Mutating a nanobody against a Planctomycetota Nudix hydrolase domain protein

Target, a Nudix hydrolase domain-containing protein from Planctomycetota: MASSENTAIQQAAAIPYRYREREPEFCMITSIRQGTWGFPKGIIDPGETAEETALKEAEEEAGLHGRIAGDLLGRYEYCKWGAVLAVKVYLMQVTAADDDWQEADLRKRRWFRAEEALAAIDRSELRELLAAARQRIESQSG

Starting nanobody (VHH): QVQLVETGGGLVQPGGSLRLSCTASGFTVGYSEMTWYRQAPGKQRELVAVILKYYDIGNYTDSVRGRFTISRDNTKNMVYLQMNSLKPEDTAVYYCNVKGNRSWGQGTQVTVSS

Modelled complex:
């Protein structure tokens, strides 16, 4: 059943990837509070599209530059702080990674092969989205 | 220029209360994710509380949940940390910051001692 977007805080996230030796690698970052691996995300500002937000958060949180690859990959919701947060997730092809970036002092950043990324993700919705990302990337190379 | 000035620290007995203030300039606190951190001697700076941009919704590290409250006043461009039921373990220099800013203010010392 569709939930009302008026009751949820709207966020956008990027699943960043690059090719390394003809295989995709995914960039993950640690959350500030718990140190768990995940992907850059943030609240969609007024006047921004979800895609713009995903790219902005990837730059701020992970020091990554690139472009959105395709349409919305998927979405998920979670509850935190007594609120519902709704996250739109996009695949992002990385073209550059900064060695020093805005949140470098707060977060670890690491490139994972697909199987390593799957093993590092605690949230099942993110594992499903990573699987969808892999399928989209494979179809692009084909 | 982003500037953050922390005030309101002091010496307090266990069980007491303090209210810290953060005066911000160079950006608008209501449009920003604001965070309080603390650093005890010999320890790394740790997150204490965060308030979401656009929403007056705070989140807290487990050791302070239920005792501390983060809030803001957009008309004064200020962020607050109300600290109740203080414990000796809360002794630290407290800092506020805004997401993306890598510079720190001087902080304000909180000392909880009998």
């Amino acid at each position: 059943m569709a939930s009302s977007e008026n009751t949820a805080i709207q966020q956008a996230a990027a699943i960043p990837y690059r090719y390394r030796e003809r295989e995709p690698e995914f960039c993950m970052i640690t959350s500030i509070r718990q140190g768990t691996w995940g992907f850059p995300k943030g609240i969609i500002d007024p006047g921004e599209t979800a895609e713009e937000t995903a790219l902005k958060e990837a730059e701020e949180e992970a020091g990554l530059h690139g472009r959105i690859a395709g349409d919305l990959l998927g979405r998920y919701e979670y509850c935190k702080w007594g609120a519902v947060l709704a996250v739109k997730v996009y695949l992002m092809q990385v073209t550059a990674a900064d060695d020093d970036w805005q949140e470098a002092d707060l977060r670890k950043r690491r490139w994972f092969r697909a199987e390593e990324a799957l093993a590092a993700i605690d949230r099942s919705e993110l594992r499903e989205l990573l699987a969808a990302a892999r399928q989209r990337i494979e179809s692009q190379s084909g | 220029q982003v500037q953050l000035v922390e005030t309101g620290g002091g010496l307090v007995q266990p069980g007491g209360s303090l209210r810290l203030s953060c005066t911000a300039s160079g950006f608008t606190v209501g449009y920003s994710e604001m965070t309080w951190y603390r650093q005890a001697p010999g320890k790394q700076r740790e997150l204490v509380a965060v308030i979401l941009k656009y929403y007056d919704i705070g989140n807290y590290t487990d050791s302070v949940r239920g005792r501390f409250t983060i809030s803001r006043d957009n008309t004064k461009n200020m962020v607050y940390l109300q600290m109740n039921s203080l414990k000796p373990e809360d002794t630290a220099v407290y800092y506020c910051n805004v997401k993306g800013n890598r510079s720190w203010g001087q902080g304000t010392q909180v000392t909880v001692s009998s």

The site had two main patches. One combined the target's hydrophobic Ile9, Ile43 and Trp81 with nearby Asp45 and Pro46, and was covered by the nanobody's CDR2. The other was acidic, with target Glu57, Glu60, Glu61, Asp100, Glu103 and Asp105, and faced CDR3. The nanobody framework also reached target Arg33.

All the structures here were modelled, and every verdict on binding is a prediction drawn from those models, with nothing measured. Each round changed the best nanobody so far, called the parent, and was compared with it. Numbering runs sequentially along each chain and follows no antibody scheme.

Round 1. Tyr54→Lys replaced a CDR2 ring that lay against target Ile43, Asp45 and Pro46 and hydrogen-bonded to Asp45. The mutation was expected to hurt binding badly. The model could not place the mutant reliably, so its contacts were unknown. Lysine might seem a natural partner for an aspartate, but it probably could not replace the ring's broad packing surface.

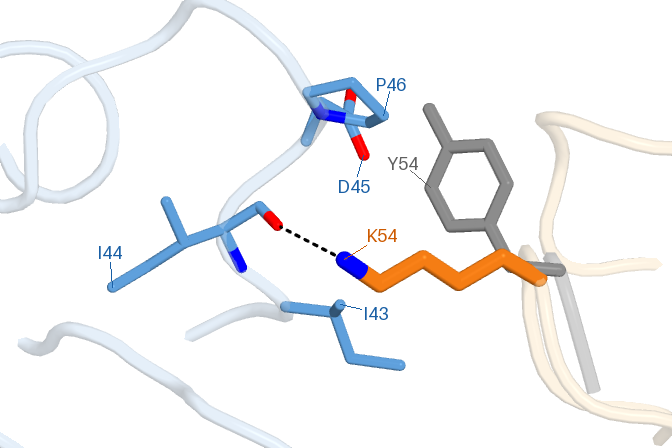
Tyr54→Lys beside target Ile43, Asp45 and Pro46, with the old side chain in gray, the new one in orange and target residues in blue. Throughout, dashed lines are the polar contacts of just the one model drawn; the text counts only contacts that most of the models share.

Round 2. Gly100→Arg added a long, positive side chain in CDR3, where glycine had only grazed target Gln102 and Glu103. This was predicted to hurt. The arginine formed a salt bridge with target Glu60 and packed against Gln102, but also came close to the target's positive Lys56. Although some packing appeared elsewhere, nanobody Arg102 lost its salt bridge to target Asp105. Fitting a side chain here may have disturbed the loop.

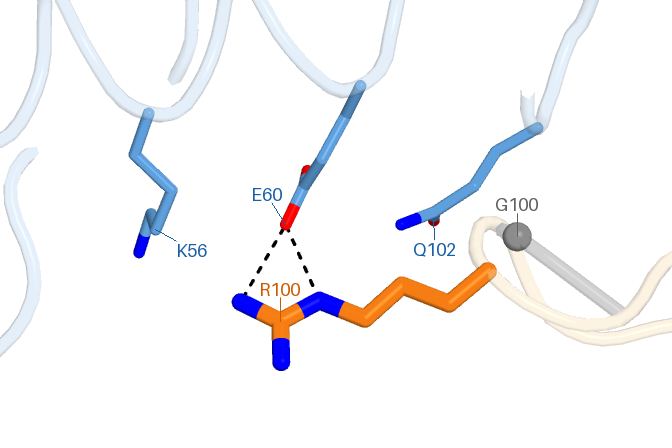
Gly100→Arg with target Lys56, Glu60 and Gln102.

Round 3. Ile57→Gly removed a CDR2 side chain that rested on target Trp81. Binding was expected to suffer. Glycine hardly reached the tryptophan, and a new contact between nanobody Leu47 and target Ile32 did not make up for it. The likely cost was lost hydrophobic cover on the indole ring.

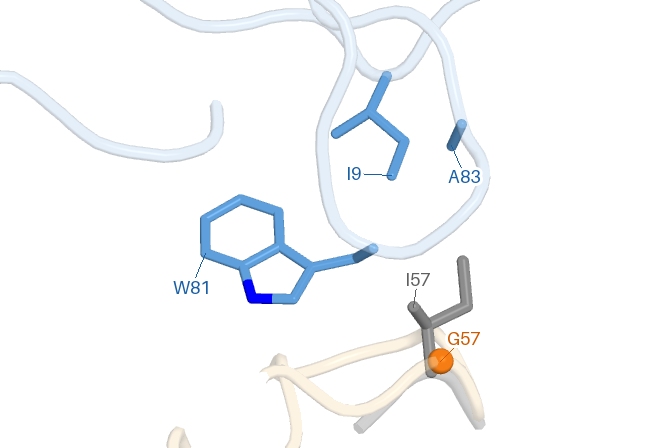
Ile57→Gly with target Ile9, Trp81 and Ala83.

Round 4. Leu52→Trp enlarged a CDR2 residue that touched both Ile43 and Trp81 of the target. The prediction was that it would hurt a great deal. No trustworthy binding pose emerged. Leucine plausibly filled the space between those two residues already, leaving too little room for a rigid double ring.

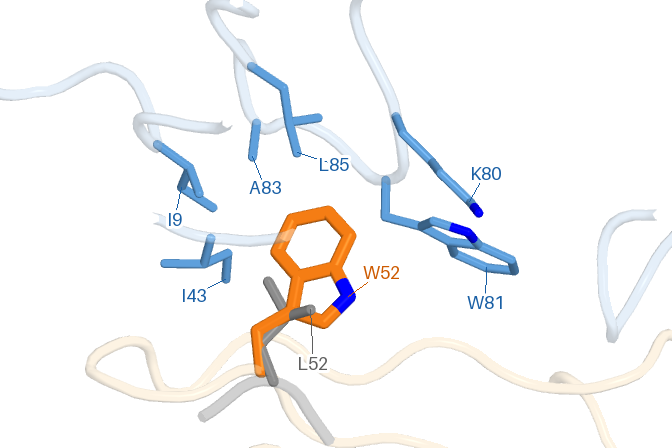
Leu52→Trp among target Ile9, Ile43, Lys80, Trp81, Ala83 and Leu85.

Round 5. Gly100→His put a polar ring at the glycine that skimmed target Gln102 and Glu103. It was expected to hurt. The pose was too uncertain to read contacts from, though the result fitted the idea that this part of CDR3 accommodated side chains poorly.

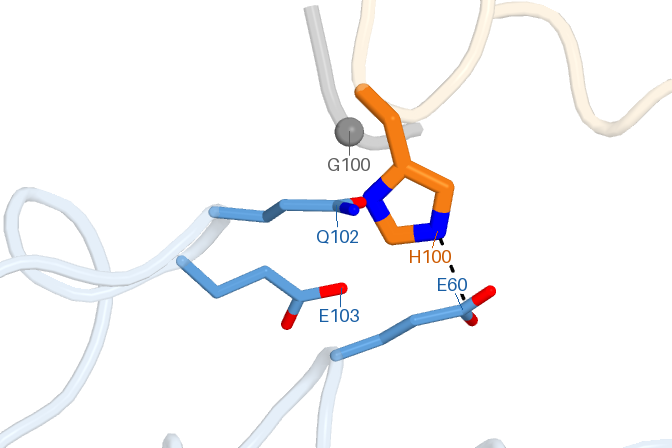
Gly100→His with target Glu60, Gln102 and Glu103.

Round 6. Tyr55→Asn swapped the CDR2 ring lying on target Ile9 and Ile43 for a small amide. A large loss of binding was predicted, and the model settled on no dependable pose. Asparagine was probably too short and too polar to cover two isoleucines.

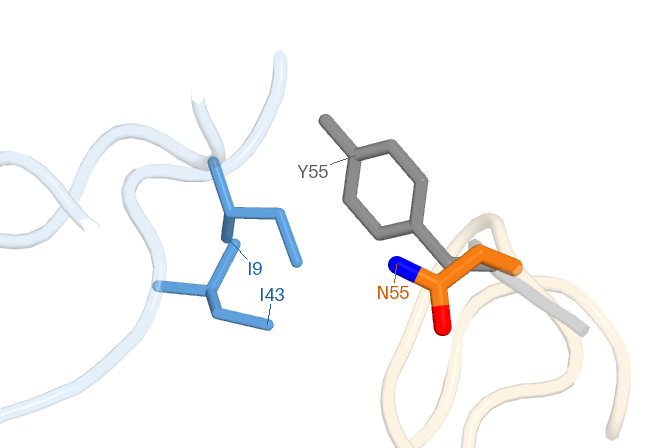
Tyr55→Asn with target Ile9 and Ile43.

Round 7. Gly100→Leu brought a hydrophobic side chain to the light contact with target Gln102 and Glu103. The mutation was expected to hurt. Leucine did pack on both residues, and nanobody Ile57 gained contact with target Ile9. However, two salt bridges disappeared, from nanobody Asp62 to target Arg33 and from nanobody Lys99 to target Glu57. The local gain seemed to come with a shift in how the whole nanobody sat.

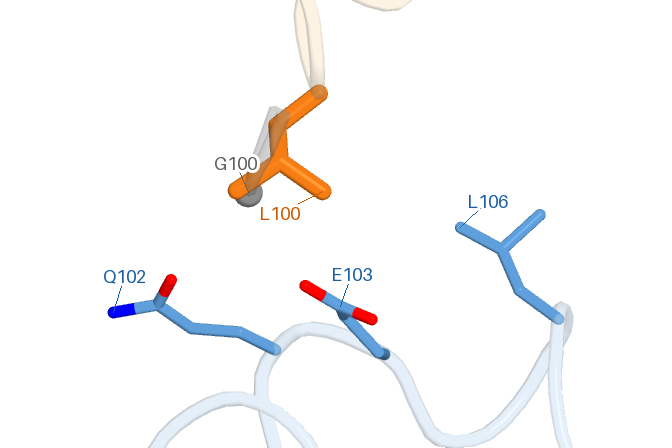
Gly100→Leu with target Gln102, Glu103 and Leu106.

Round 8. Ile57→Leu exchanged the residue on target Trp81 for its isomer. This was expected to help, and the mutant became the parent. Leucine packed on the same tryptophan, so the contacts alone did not explain the gain. Moving the branch one carbon away from the backbone may have let it fit the ring better.

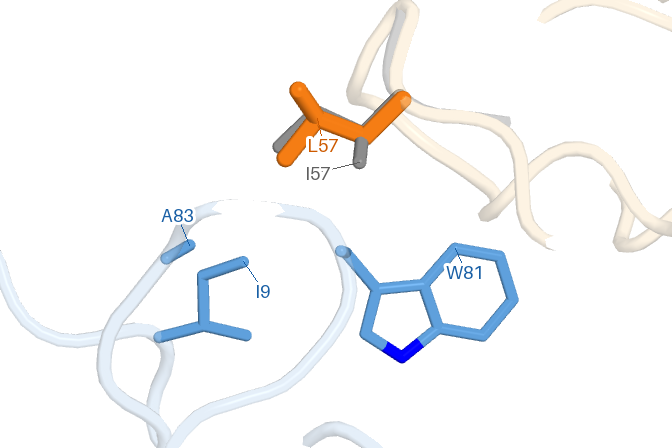
Ile57→Leu with target Ile9, Trp81 and Ala83.

Round 9. Leu57→Val shortened the side chain that now lay on target Trp81. The models indicated that it would hurt. Valine still packed on the tryptophan, but it is smaller and, like isoleucine, branches next to the backbone. Either feature could have made for a poorer fit.

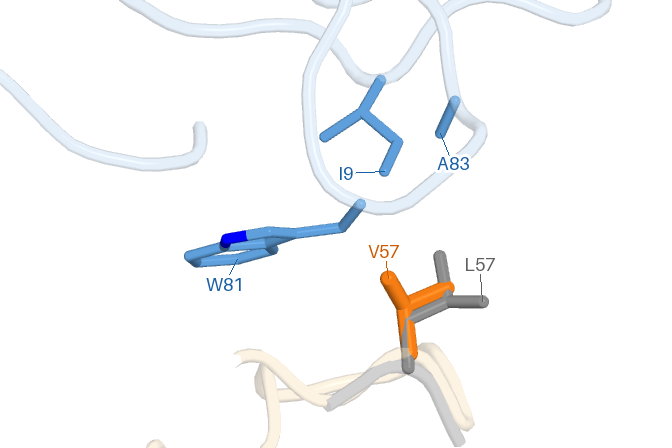
Leu57→Val with target Ile9, Trp81 and Ala83.

Round 10. Gly58→Glu introduced an acid at a CDR2 glycine that only brushed target Trp81. It was expected to hurt severely. Glutamate made the same faint contact and found no charged partner, so the contacts offered no clear cause. The loop may have needed a backbone shape, or a close approach, that only glycine allowed.

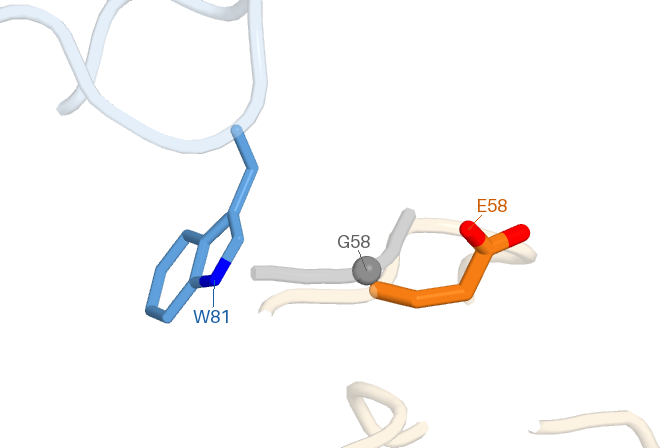
Gly58→Glu next to target Trp81.

Round 11. Lys53→Asn took the charge off a CDR2 residue that packed on target Ile43 and formed a salt bridge with Asp45, while sitting near the target's like-charged Lys56. Predicted binding was hurt sharply. Asparagine kept the Ile43 contact but lost both charge interactions. The attraction to Asp45 had apparently been worth much more than any repulsion from Lys56 cost.

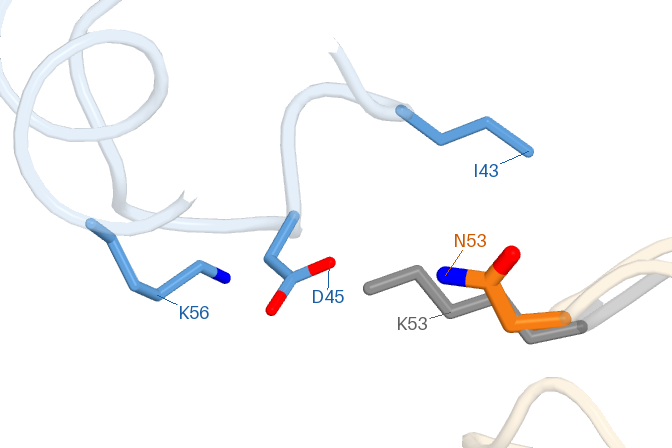
Lys53→Asn with target Ile43, Asp45 and Lys56.

Round 12. Gly58→Phe placed an aromatic ring at the glycine on the edge of target Trp81. A heavy penalty to binding was expected. Phenylalanine scarcely touched the tryptophan, and nanobody Val50 and Leu57 both lost their packing on it. The added bulk probably displaced the neighbouring residues from the ring.

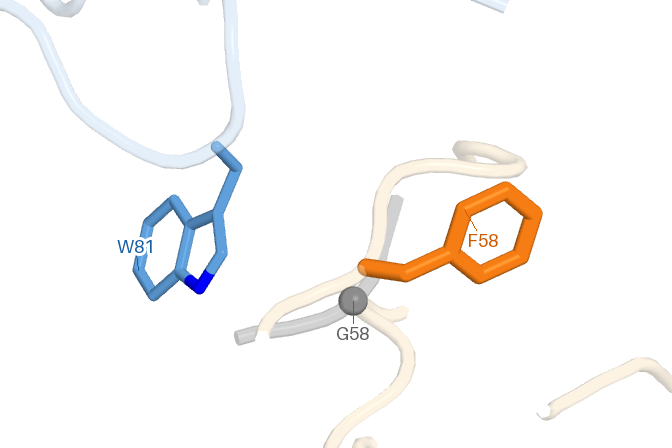
Gly58→Phe next to target Trp81.

Round 13. Gly100→Val set a compact, branched side chain where the parent's glycine just reached target Gln102. This was expected to hurt. Valine made no more contact than glycine, and the two salt bridges lost in round 7 went missing again. Charged, polar and hydrophobic replacements had all fared worse, which suggested that glycine's small size or flexibility was what suited the position.

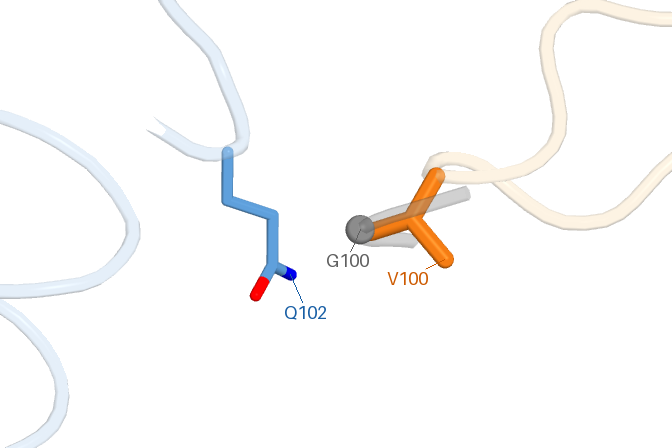
Gly100→Val next to target Gln102.

Round 14. Asn101→Arg changed a CDR3 residue that had no steady contact with the target. The mutation was predicted to help and was carried forward in the new parent. Arginine made no lasting contact either, and nanobody Lys99 actually lost its packing against target Glu61 and Glu103, though it formed salt bridges with both. The contacts did not account for the gain. One possibility was a longer-range attraction between the extra positive charge and the acidic patch.

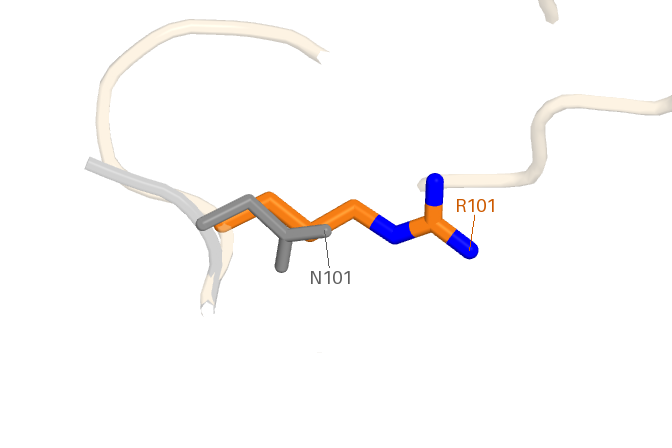
Asn101→Arg, with no target residue near enough to be drawn.

Round 15. Gly58→Ala added a single methyl group to the glycine that grazed target Trp81. It was expected to hurt. Alanine stayed at the fringe of the tryptophan, and nanobody Leu57 lost its packing there, while nanobody Leu47 picked up a contact with target Arg33. The penalty was smaller than for glutamate or phenylalanine, consistent with a tight spot where even a methyl was unwelcome.

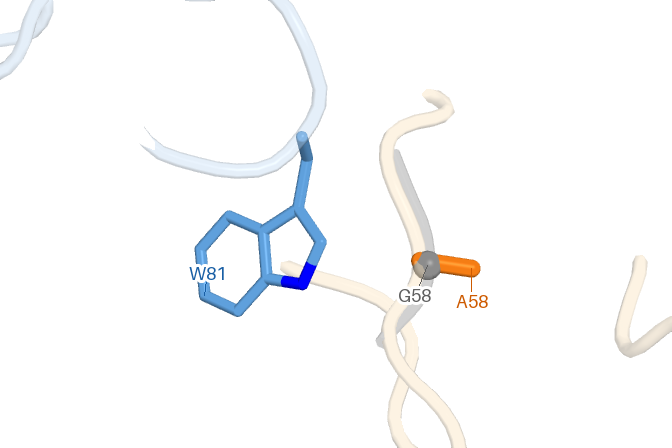
Gly58→Ala next to target Trp81.

Round 16. Arg102→Asn replaced a CDR3 residue that formed salt bridges with target Asp100 and Asp105, hydrogen-bonded to the backbone of Trp101 and packed on Gln102. The expected harm to binding was large. Asparagine kept only a glancing contact with Gln102, and nanobody Lys99 lost its salt bridge to target Glu103. New packing of nanobody Leu47 on target Ile32 and Arg33 did not compensate. A short, neutral amide presumably lacked both the reach and the charge to hold this acidic stretch.

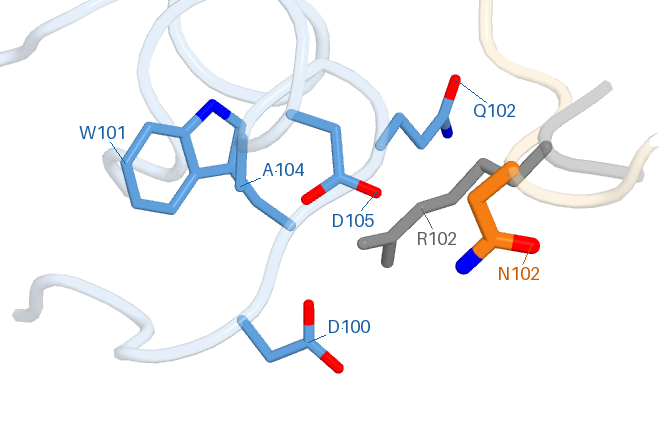
Arg102→Asn with target Asp100, Trp101, Gln102 and Asp105.

Round 17. Thr28→Ser trimmed a methyl group from a CDR1 residue with no stable target contact. Binding was expected to stay about the same, and the parent was kept. Serine also stayed clear of the target, as might be expected of a conservative change outside the interface.

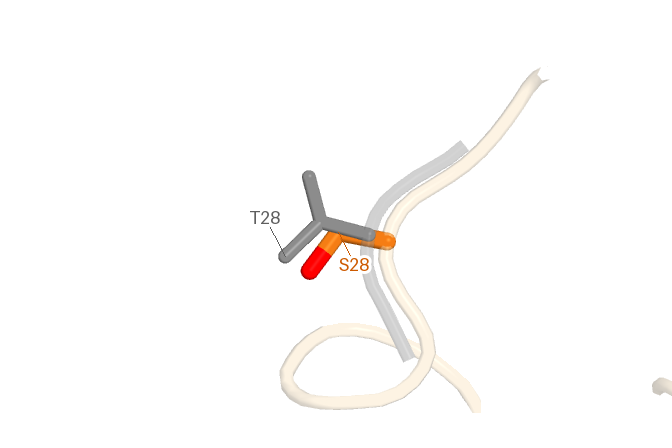
Thr28→Ser, with no target residue close enough to appear.

Round 18. Leu57→Ile restored the starting residue at the contact with target Trp81, this time with Arg101 present in the nanobody. The reversal was expected to hurt. Isoleucine still packed on the tryptophan, so the difference again seemed to lie in side-chain shape. Leucine's advantage thus held with either asparagine or arginine at nanobody position 101.

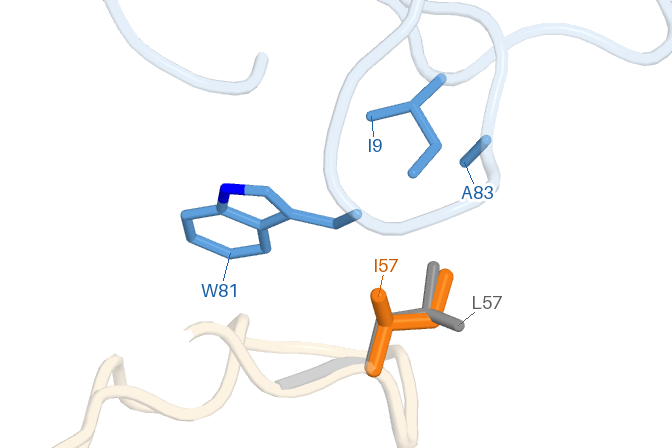
Leu57→Ile with target Ile9, Trp81 and Ala83.

The best design overall carried Ile57→Leu/Asn101→Arg. It was predicted to bind far better than the starting nanobody, although confidence in its modelled interface was only moderate.

Final nanobody: QVQLVETGGGLVQPGGSLRLSCTASGFTVGYSEMTWYRQAPGKQRELVAVILKYYDLGNYTDSVRGRFTISRDNTKNMVYLQMNSLKPEDTAVYYCNVKGRRSWGQGTQVTVSS

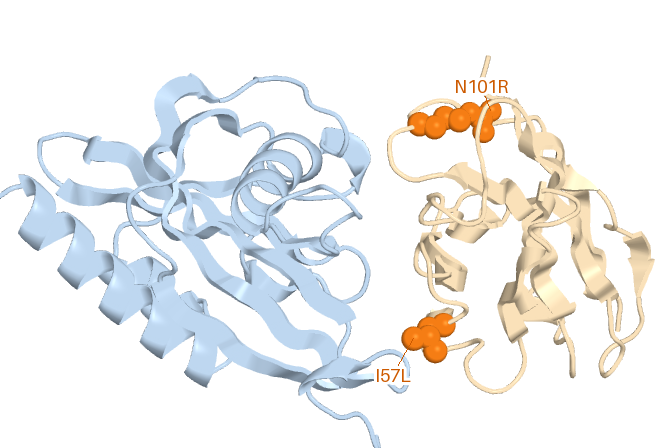
The whole final complex, with the target in pale blue, the nanobody in pale orange and the side chains that differ from the start as orange spheres.

For this target, the predictions favored a close hydrophobic fit from CDR2. Nanobody Leu52 lay against target Ile43 and Trp81, while the rings of Tyr54 and Tyr55 covered the target surface from Ile9 and Ile43 to Pro46. On target Trp81, leucine at nanobody position 57 did better than isoleucine, which in turn beat glycine, and valine also fell short of leucine.

They also favored long, positive side chains at the target's acids: nanobody Lys53 for Asp45, Lys99 for Glu57, Glu61 and Glu103, and Arg102 for Asp100 and Asp105. Lys99 was never mutated, so its role rested on contacts alone. Arginine was preferred at nanobody position 101 despite having no steady partner.

The changes to avoid, by these predictions, were tryptophan at nanobody position 52, loss of either ring at 54 or 55, a short neutral residue at 53 or 102, and side chains in place of Gly58 or Gly100. Those two glycines looked like free space for extra contacts, yet every replacement tried was expected to hurt, even when it made some.